The target is a bacterial DUF2493 domain-containing protein.

Target sequence: MSDVETFYCLIVGSRSFSDYELFVAKCDLLLRNWGSVVIVSGGARGADALAKRYAVDRGYCYMEFPADWDTYGRRAGYIRNRAMHEYISTHENRGVIAFWDGKSRGTRQSFSLAGSYSNPLRVVHVPVA

Starting binder sequence: NIIRRLQKRFDRAAQILRRLVTIALNDEDEDADEDEKEKVRALRKKYRSPAAVEAAIERYKRILRAMDEILDRLGFQ

Predicted structure:
């Protein structure tokens, strides 16, 4: 399938977010214009785990960017998040869906990264766990 | 076009909201570049009390929700 018809969807969000029904409802709505999708996530708990499940359930391709804690220590999360934003920025059809509890620092980093890489952003407000 | 302009305005509002939350939680990123630090400092000068910061946070949440209703119905383009 040509990359011209493929949408690259980066999922970020709270490690405590677990509401799959909300996750599915929002992602289906935002992605409804696209038949071919690659789901991109960091492989963490919470929103990232839901993204992996969603890709399987919808038959979308899934691409995971794990953090290298052994090499980068405390900076591994940021380095991984930057790599994900950089990756999708090389594709014309891309976007970021952030499931944000209104506080999470890691998710706020992705707001900043989305701006830096000009990746279109959507923010889904979720309850604090 | 109009959709791209609305997306840009959403992105800008999200950055302001993010900065206001950083101020409210007092957890600024020490590794942020100087441009980002200046933008946070400007917001601290504009919203000079915890109550003013919280009111601004609620206002920007409402702005984003209003934009979400339009942008979400259109989906990613």
């Amino acid at each position: 399938m040509s990359d011209v018809e493929t949408f690259y969807c980066l999922i970020v969000g709270s490690r405590s977010f677990s509401d799959y029904e909300l996750f599915v409802a929002k992602c289906d709505l935002l992605l409804r214009n696209w038949g071919s999708v690659v789901i991109v996530s960091g492989g963490a708990r919470g929103a990232d785990a839901l993204a992996k499940r969603y890709a399987v359930d919808r038959g979308y391709c899934y691409m995971e960017f794990p953090a290298d804690w052994d090499t980068y220590g405390r900076r591994a999360g940021y380095i991984r998040n930057r790599a994900m934003h950089e990756y999708i920025s090389t594709h014309e059809n891309r976007g970021v869906i952030a499931f944000w509890d209104g506080k999470s620092r890691g998710t706020r980093q992705s707001f900043s990264l989305a701006g830096s890489y000009s990746n279109p952003l959507r923010v889904v407000h979720v309850p604090v766990a | 076009n109009i959709i791209r302009r609305l997306q840009k305005r959403f992105d800008r509002a999200a950055q302001i909201l993010r900065r206001l939350v950083t101020i409210a939680l007092n957890d600024e990123d020490e590794d942020a570049d100087e441009d980002e630090k200046e933008k946070v400092r400007a917001l601290r000068k504009k919203y000079r009390s915890p109550a003013a910061v919280e009111a601004a946070i609620e206002r920007y949440k409402r702005i984003l929700r209003a934009m979400d209703e339009i942008l979400d119905r259109l989906g990613f383009q």

Nothing here has been measured: every structure and every effect on binding is a computed prediction.

## Asp27 to glycine

The starting binder is the first parent sequence, the design an edit must beat. Its loop residue Asp27 forms a salt bridge with target Arg108. In which direction does D27G push binding?

Sharply downward, by prediction. Gly27 makes no lasting contact, and binder Leu25 also loses touch with target Lys103. The carboxylate probably anchors this loop to a positively charged surface, and glycine's flexibility may add to the cost.

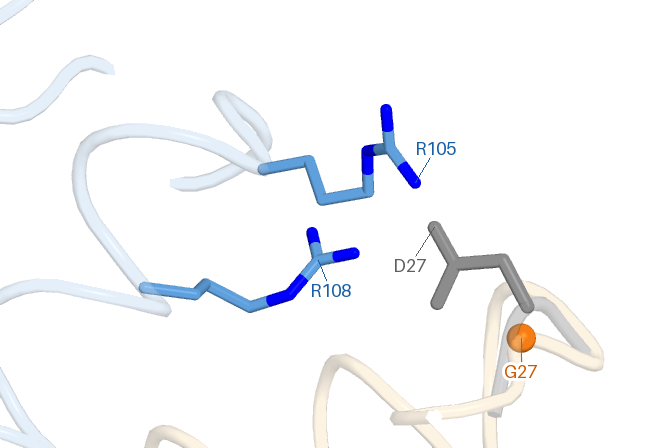
D27G near target Arg105 and Arg108, with the old side chain in gray, the new residue in orange and target residues in blue. Throughout, dashed lines are the polar contacts of just the one model drawn; the text counts only contacts that most of the models share.

## Leu74 to phenylalanine

Binder Leu74, in helix 3, hydrogen-bonds through its backbone to target Asn33. Would you keep the L74F variant or drop it?

Keep it; predicted binding improves, and L74F enters the parent sequence. Phe74 makes the same backbone bond and adds nothing new, so the contacts do not explain the gain.

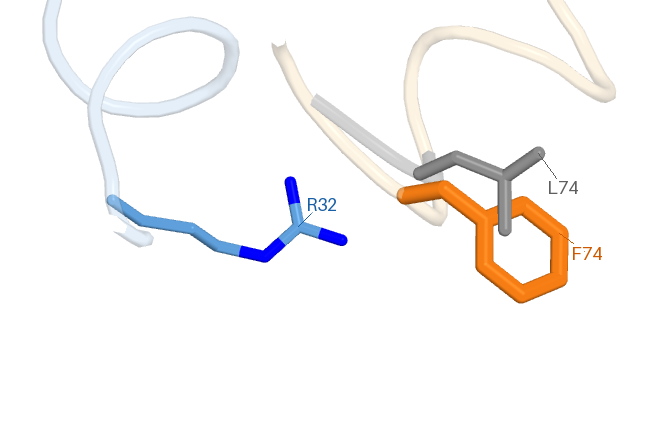
L74F beside target Arg32.

## Gln7 to tyrosine

Binder Gln7, in helix 1, rests against target Pro120 and hydrogen-bonds to the backbone of target Leu121. Does binding get worse or better with Q7Y?

Much worse, the prediction says. Tyr7 leans on and hydrogen-bonds to target Arg122, and the binder shifts position. New contacts form elsewhere, but binder Phe10 loses its hold on target Leu121, Arg122 and Val123. The large ring probably cannot fit without displacing the helix.

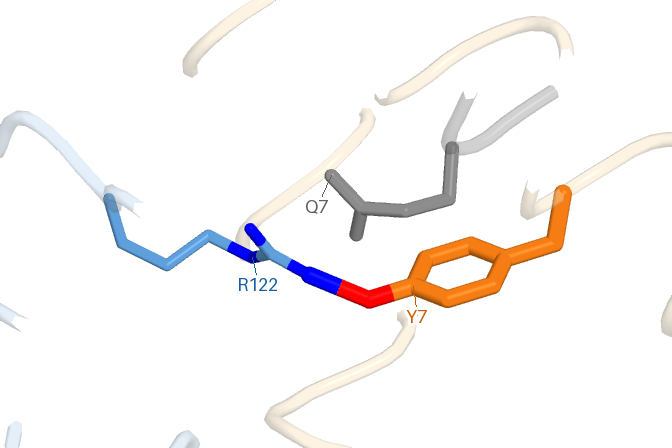
Q7Y with target Arg122, the earlier binder superimposed on the new pose.

## Leu71 to aspartate

Binder Leu71, in helix 3, lies against target Arg122. Would L71D be considered an affinity-maturing change?

No, it erodes predicted affinity. Asp71 touches target Leu30 and forms a salt bridge with Arg122, but binder Gln7 lets go of target Pro120 and Leu121, and binder Phe10 of target Val123. The new ion pair apparently cannot repay those losses and the cost of putting a charge beside a nonpolar residue.

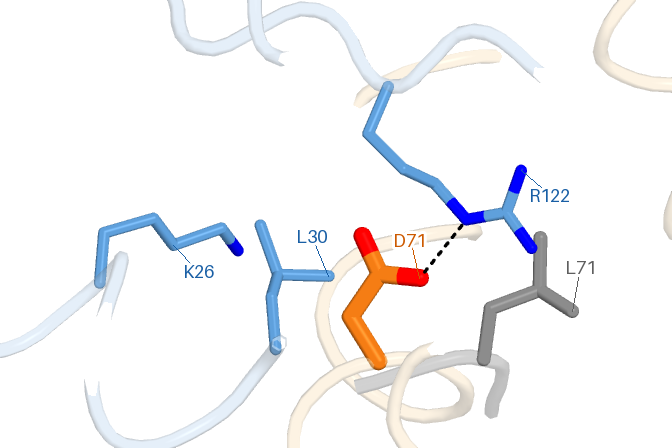
L71D among target Lys26, Leu30 and Arg122.

## Phe76 to aspartate

Phe76, in the binder's tail, nestles among target Phe7, Leu30, Gly95, Ile97 and Arg122, while its backbone hydrogen-bonds to target Leu30, Asn33 and Trp34. In which direction does F76D push binding?

Far downward, as modelled. The variant cannot be placed on the target reliably, so its contacts are unknown. A short, charged side chain would leave this largely hydrophobic pocket unfilled and be costly to bury, which likely removes a main anchor.

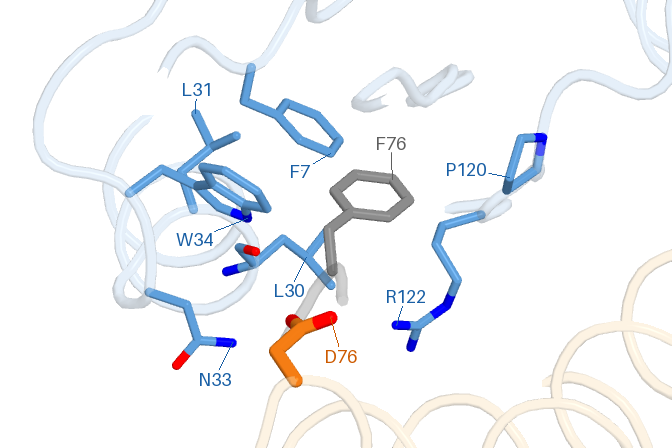
F76D laid onto the earlier design's pose, with target Phe7, Leu30, Trp34, Pro120 and Arg122 among the residues drawn.

## Phe10 to tyrosine

Binder Phe10, in helix 1, lies across target strand residues Leu121, Arg122 and Val123. Would you keep the F10Y variant or drop it?

Keep it; binding is expected to improve, and the parent sequence now carries L74F+F10Y. Tyr10 still covers Leu121 and Arg122, and its contact with Val123 becomes a hydrogen bond to that residue's backbone. The hydroxyl probably satisfies an available polar group on the strand while the ring preserves most of the packing.

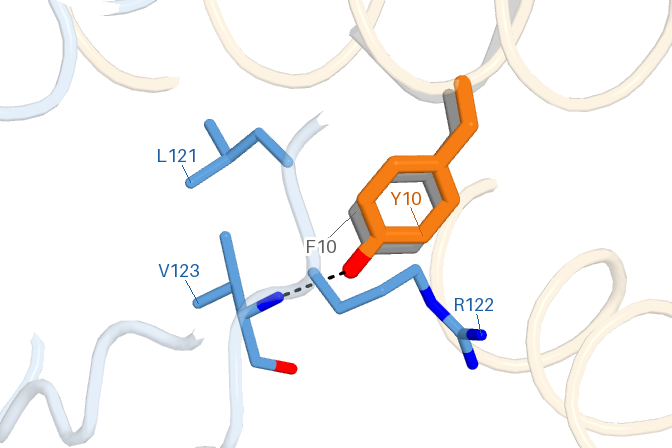
F10Y against target Leu121, Arg122 and Val123.

## Asp68 to serine

Binder Asp68, in helix 3, forms a salt bridge with target Arg122. Can you tell whether binding gets worse or better with D68S?

Most likely neither, going by the prediction, so Asp68 stays. Ser68 has no persistent partner, but binder Gln7 picks up a hydrogen bond to Arg122. With binder Asp72 also pairing with that arginine, the lost bridge may be redundant.

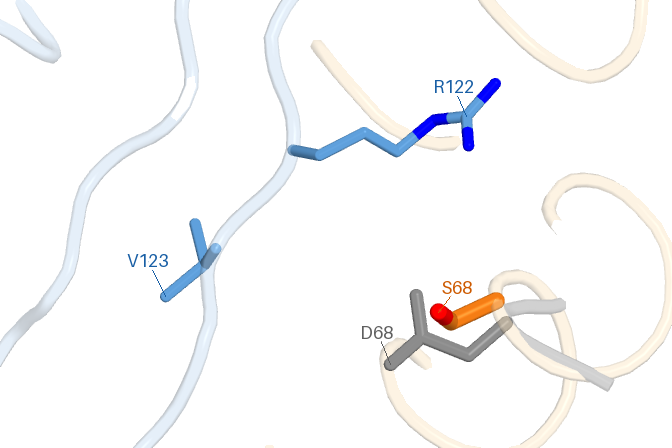
D68S near target Arg122 and Val123.

## Asp72 to tryptophan

Binder Asp72, in helix 3, forms salt bridges with target Lys26 and Arg122, touches target Leu29 and bonds through its backbone to target Arg32. Would D72W count as affinity-maturing?

No, computed affinity falls. Trp72 keeps the backbone bond and spreads over target Lys26, Leu29, Leu30 and Val124. The salt bridges disappear, as does the one from binder Asp68, although binder Gln7 and Gly75 gain hydrogen bonds to Arg122. The bulky ring seems to disrupt the charge pairing here by more than its packing repays.

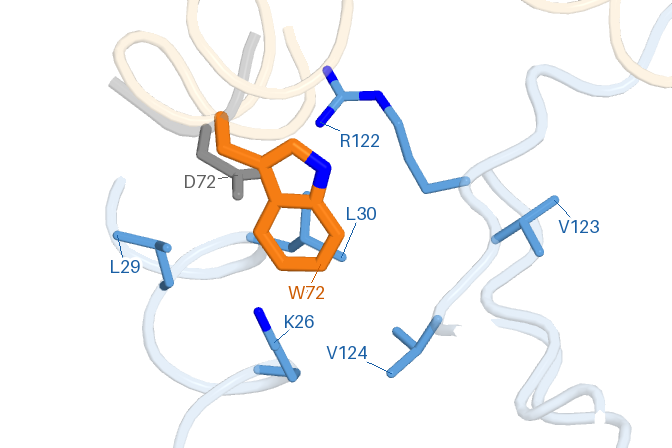
D72W with target Lys26, Leu29, Leu30 and Arg122 through Val124.

## Leu17 to alanine

Binder Leu17, in helix 1, leans on target Trp100. In which direction does L17A push binding?

Nowhere; predicted binding stays put, and Leu17 is retained. Ala17 no longer holds the tryptophan, while binder Gln15 settles against target Phe111 and binder Asp29 hydrogen-bonds to target Gln109. Either the leucine contributes little or those contacts compensate.

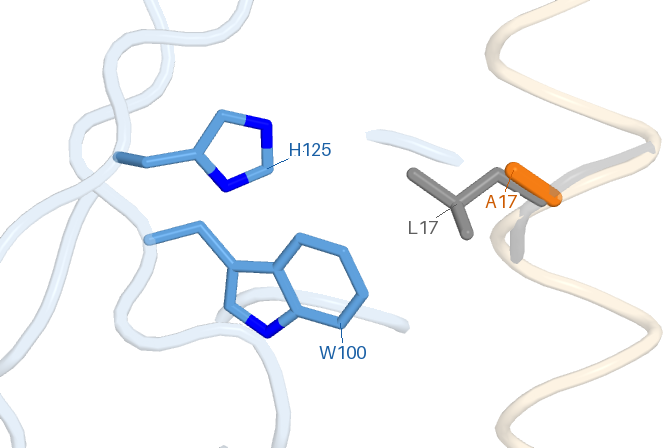
L17A near target Trp100 and His125.

## Gln77 to isoleucine

Gln77, the binder's C-terminal residue, only grazes target Asn33 and Trp34. Would you keep the Q77I variant or drop it?

Either way; modelled binding hardly shifts, and the parent sequence keeps Gln77. Ile77 brushes the same residues just as lightly, suggesting that this position is too peripheral for a hydrophobic side chain to help.

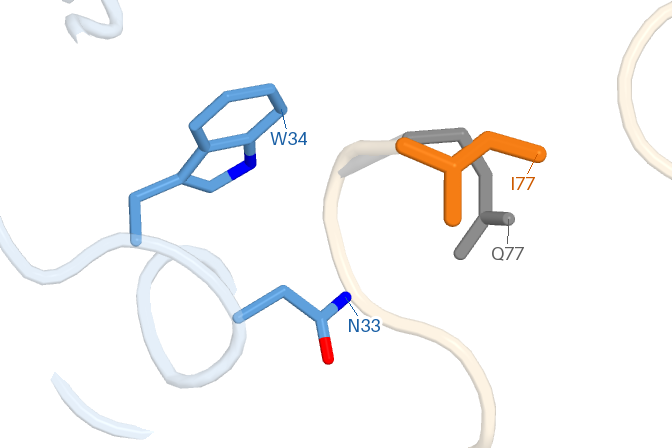
Q77I beside target Asn33 and Trp34.

## Gln7 to leucine

Binder Gln7 still touches target Pro120 and hydrogen-bonds to the backbone of target Leu121. Is binding worse or better with Q7L?

Neither, by prediction, so Gln7 remains. Leu7 merely skims target Arg122, and binder Asp11 also loses its hydrogen bond to the Leu121 backbone. These bonds thus look dispensable, which suggests that the large penalty of Q7Y comes from the ring and the shifted binder rather than from losing glutamine.

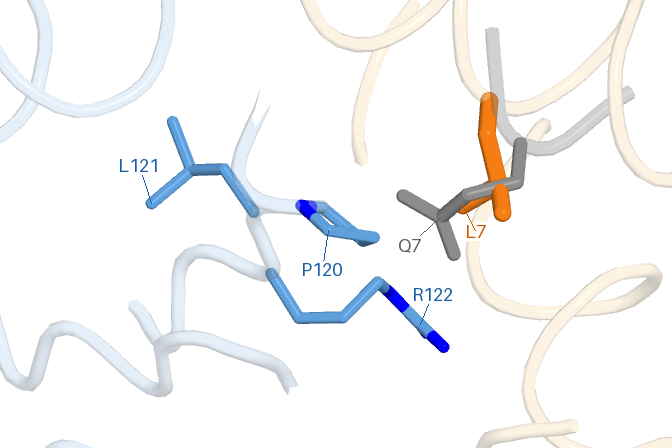
Q7L with target Pro120, Leu121 and Arg122.

## Arg18 to glycine

Binder Arg18, in helix 1, stretches along target Arg108, Phe111 and Ser112. Would R18G be considered an affinity-maturing change?

Yes, predicted affinity rises, and the parent sequence now carries L74F+F10Y+R18G. Gly18 scarcely reaches Arg108 and Phe111, and binder Gln15 loses its bond to the Phe111 backbone. In the binder's loop, however, Asp29 gains a hydrogen bond to target Gln109, and Glu30 and Asp31 form salt bridges with target Arg74. Glycine usually destabilizes a helix, but removing a long, positive side chain beside target Arg108 may relieve repulsion and let the acidic loop settle in.

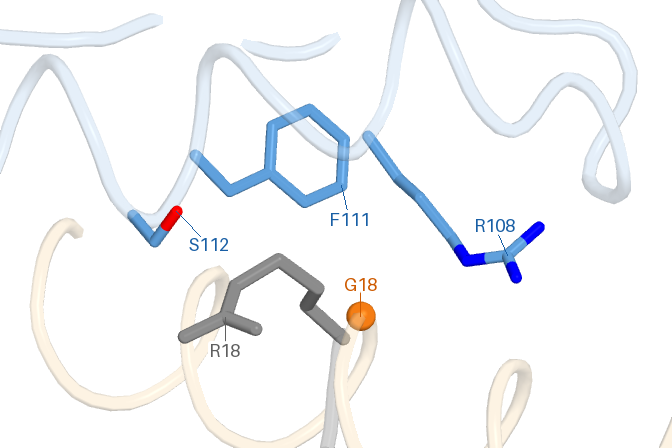
R18G facing target Arg108, Phe111 and Ser112.

## Asp72 to serine

Binder Asp72 still pairs with target Lys26 and Arg122 and contacts target Leu29 and Arg32. In which direction does D72S push binding?

Nowhere much, as computed, and Asp72 is kept. Ser72 preserves the backbone bond to Arg32 and trades the salt bridges for a hydrogen bond to Arg122. A small polar residue appears sufficient, so the trouble with D72W probably involves bulk and the disturbance of binder Asp68, beyond the loss of this charge.

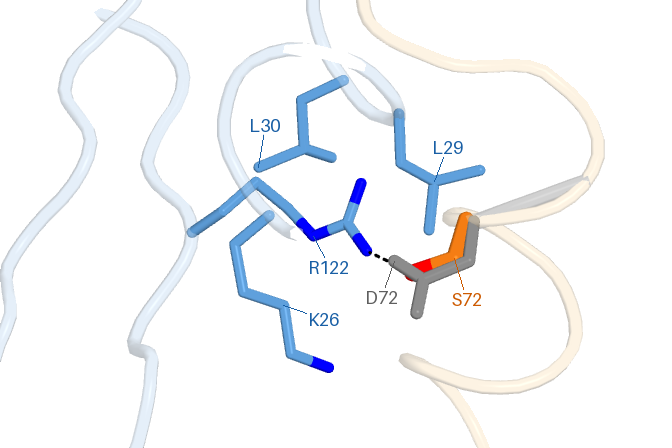
D72S among target Lys26, Leu29, Leu30 and Arg122.

## Phe76 to tyrosine

Binder Phe76 now sits among target Phe7, Leu30, Gly95, Ile97, Pro120 and Arg122. Would you keep the F76Y variant or drop it?

Either would do; expected binding is about level, and Phe76 stays. Tyr76 retains the backbone bonds and adds hydrogen bonds to the backbones of target Val96, Pro120 and Arg122, but loses packing against Leu30 and Ile97. Elsewhere, the backbone of binder Glu28 bonds to target Arg105. The new bonds may just offset the lost packing and the burial of a hydroxyl.

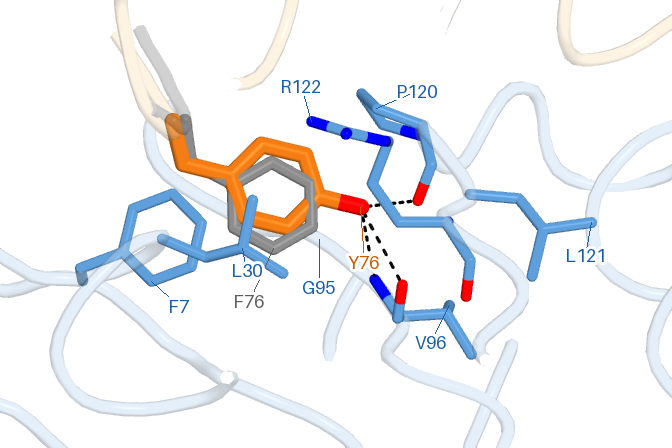
F76Y surrounded by target Phe7, Leu30, Gly95, Val96 and Pro120 through Arg122.

## Ile16 to threonine

Binder Ile16, in helix 1, has no regular contact with the target. Can you tell whether binding gets worse or better with I16T?

Most likely neither; the prediction is about the same, and the edit is not carried forward. Thr16 also stays clear of the target, which probably explains the tolerance. A backbone bond from binder Glu28 to target Arg105 appears, without evident benefit.

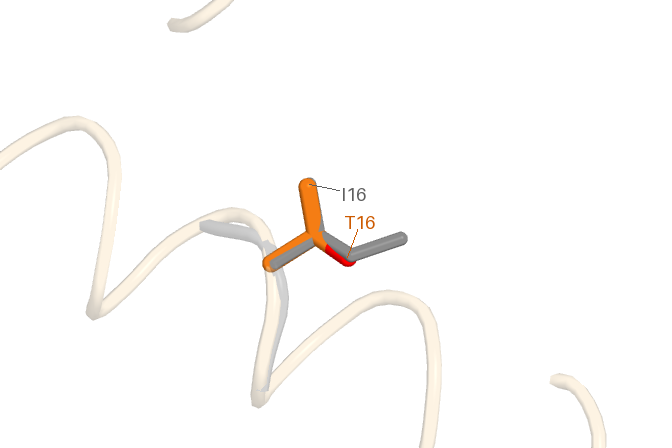
I16T, with no target residue close enough to be drawn.

## Ala14 to phenylalanine

Binder Ala14, in helix 1, makes only glancing contact with target Phe111, Leu121 and Val123. Would A14F mature affinity?

No, modelled affinity stays flat, and Ala14 remains. Phe14 presses against those residues as well as target Trp100 and His125, and binder Asp11 gains packing with Leu121. Binder Leu17, though, loses contact with Trp100. The ring may partly take over a neighbor's role, so that more contact brings no net gain.

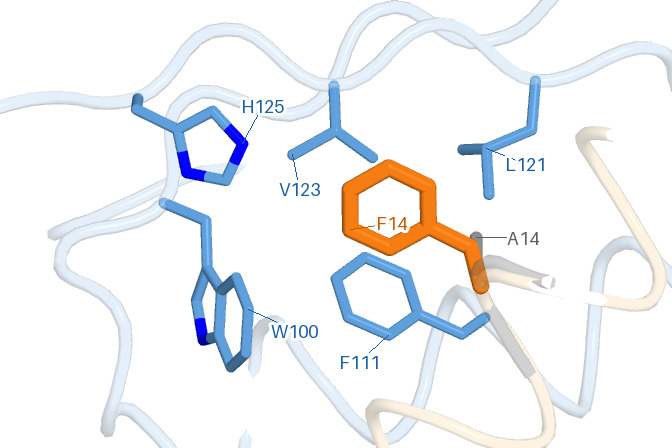
A14F with target Trp100, Phe111, Leu121, Val123 and His125.

## Thr22 to tryptophan

Binder Thr22, in helix 1, hydrogen-bonds to target Arg108. In which direction does T22W push binding?

Nowhere; predicted binding holds steady, and the parent sequence keeps Thr22. Trp22 lies against Arg108, while binder Asp29 forms a salt bridge with that arginine and touches target Arg105. Binder Val21 loses its contact with Arg108, and binder Asp31 its bridge to target Arg74. The gains and losses plausibly cancel.

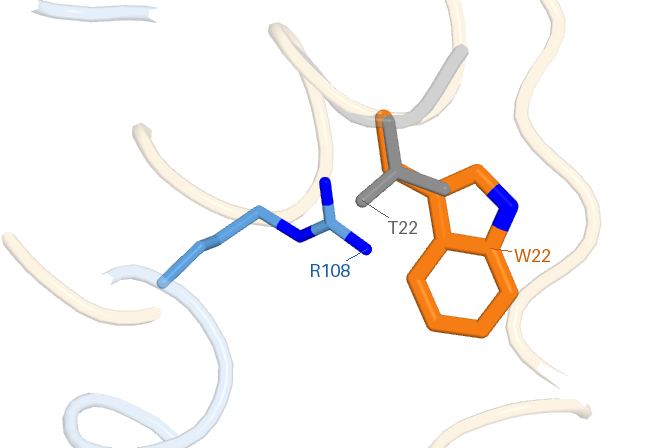
T22W beside target Arg108.

## What the predictions favor

The best design of the series is L74F+F10Y+R18G, which is predicted to bind far better than the starting sequence, through a confidently modelled interface.

Its sequence: NIIRRLQKRYDRAAQILGRLVTIALNDEDEDADEDEKEKVRALRKKYRSPAAVEAAIERYKRILRAMDEILDRFGFQ

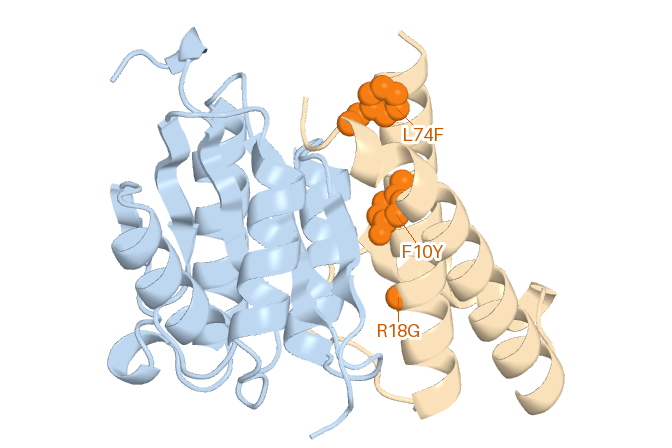
The whole final complex, with the target in pale blue, the binder in pale orange and the side chains that differ from the start as orange spheres.

The predictions favor an aromatic ring at binder position 76, in the pocket lined by target Phe7, Leu30, Gly95, Ile97 and Arg122; phenylalanine and tyrosine serve about equally. They also favor an acidic binder loop, with Asp27 facing target Arg105 and Arg108, and Glu30 and Asp31 near target Arg74. Along the target strand from Leu121 to Val123, tyrosine outperforms phenylalanine at binder position 10, and leucine outperforms aspartate at 71. Glycine is preferred to arginine at binder position 18, and phenylalanine to leucine at 74, the latter for no evident reason. Position 72 suits a small polar side chain, charged or not.

The changes to avoid in the binder are aspartate at the hydrophobic positions 71 and 76, glycine in place of Asp27, and large rings at 7 and 72. Binder positions 14, 16, 17, 22, 68 and 77 each tolerate the single edit tried, with no predicted gain in binding even where new contacts appear.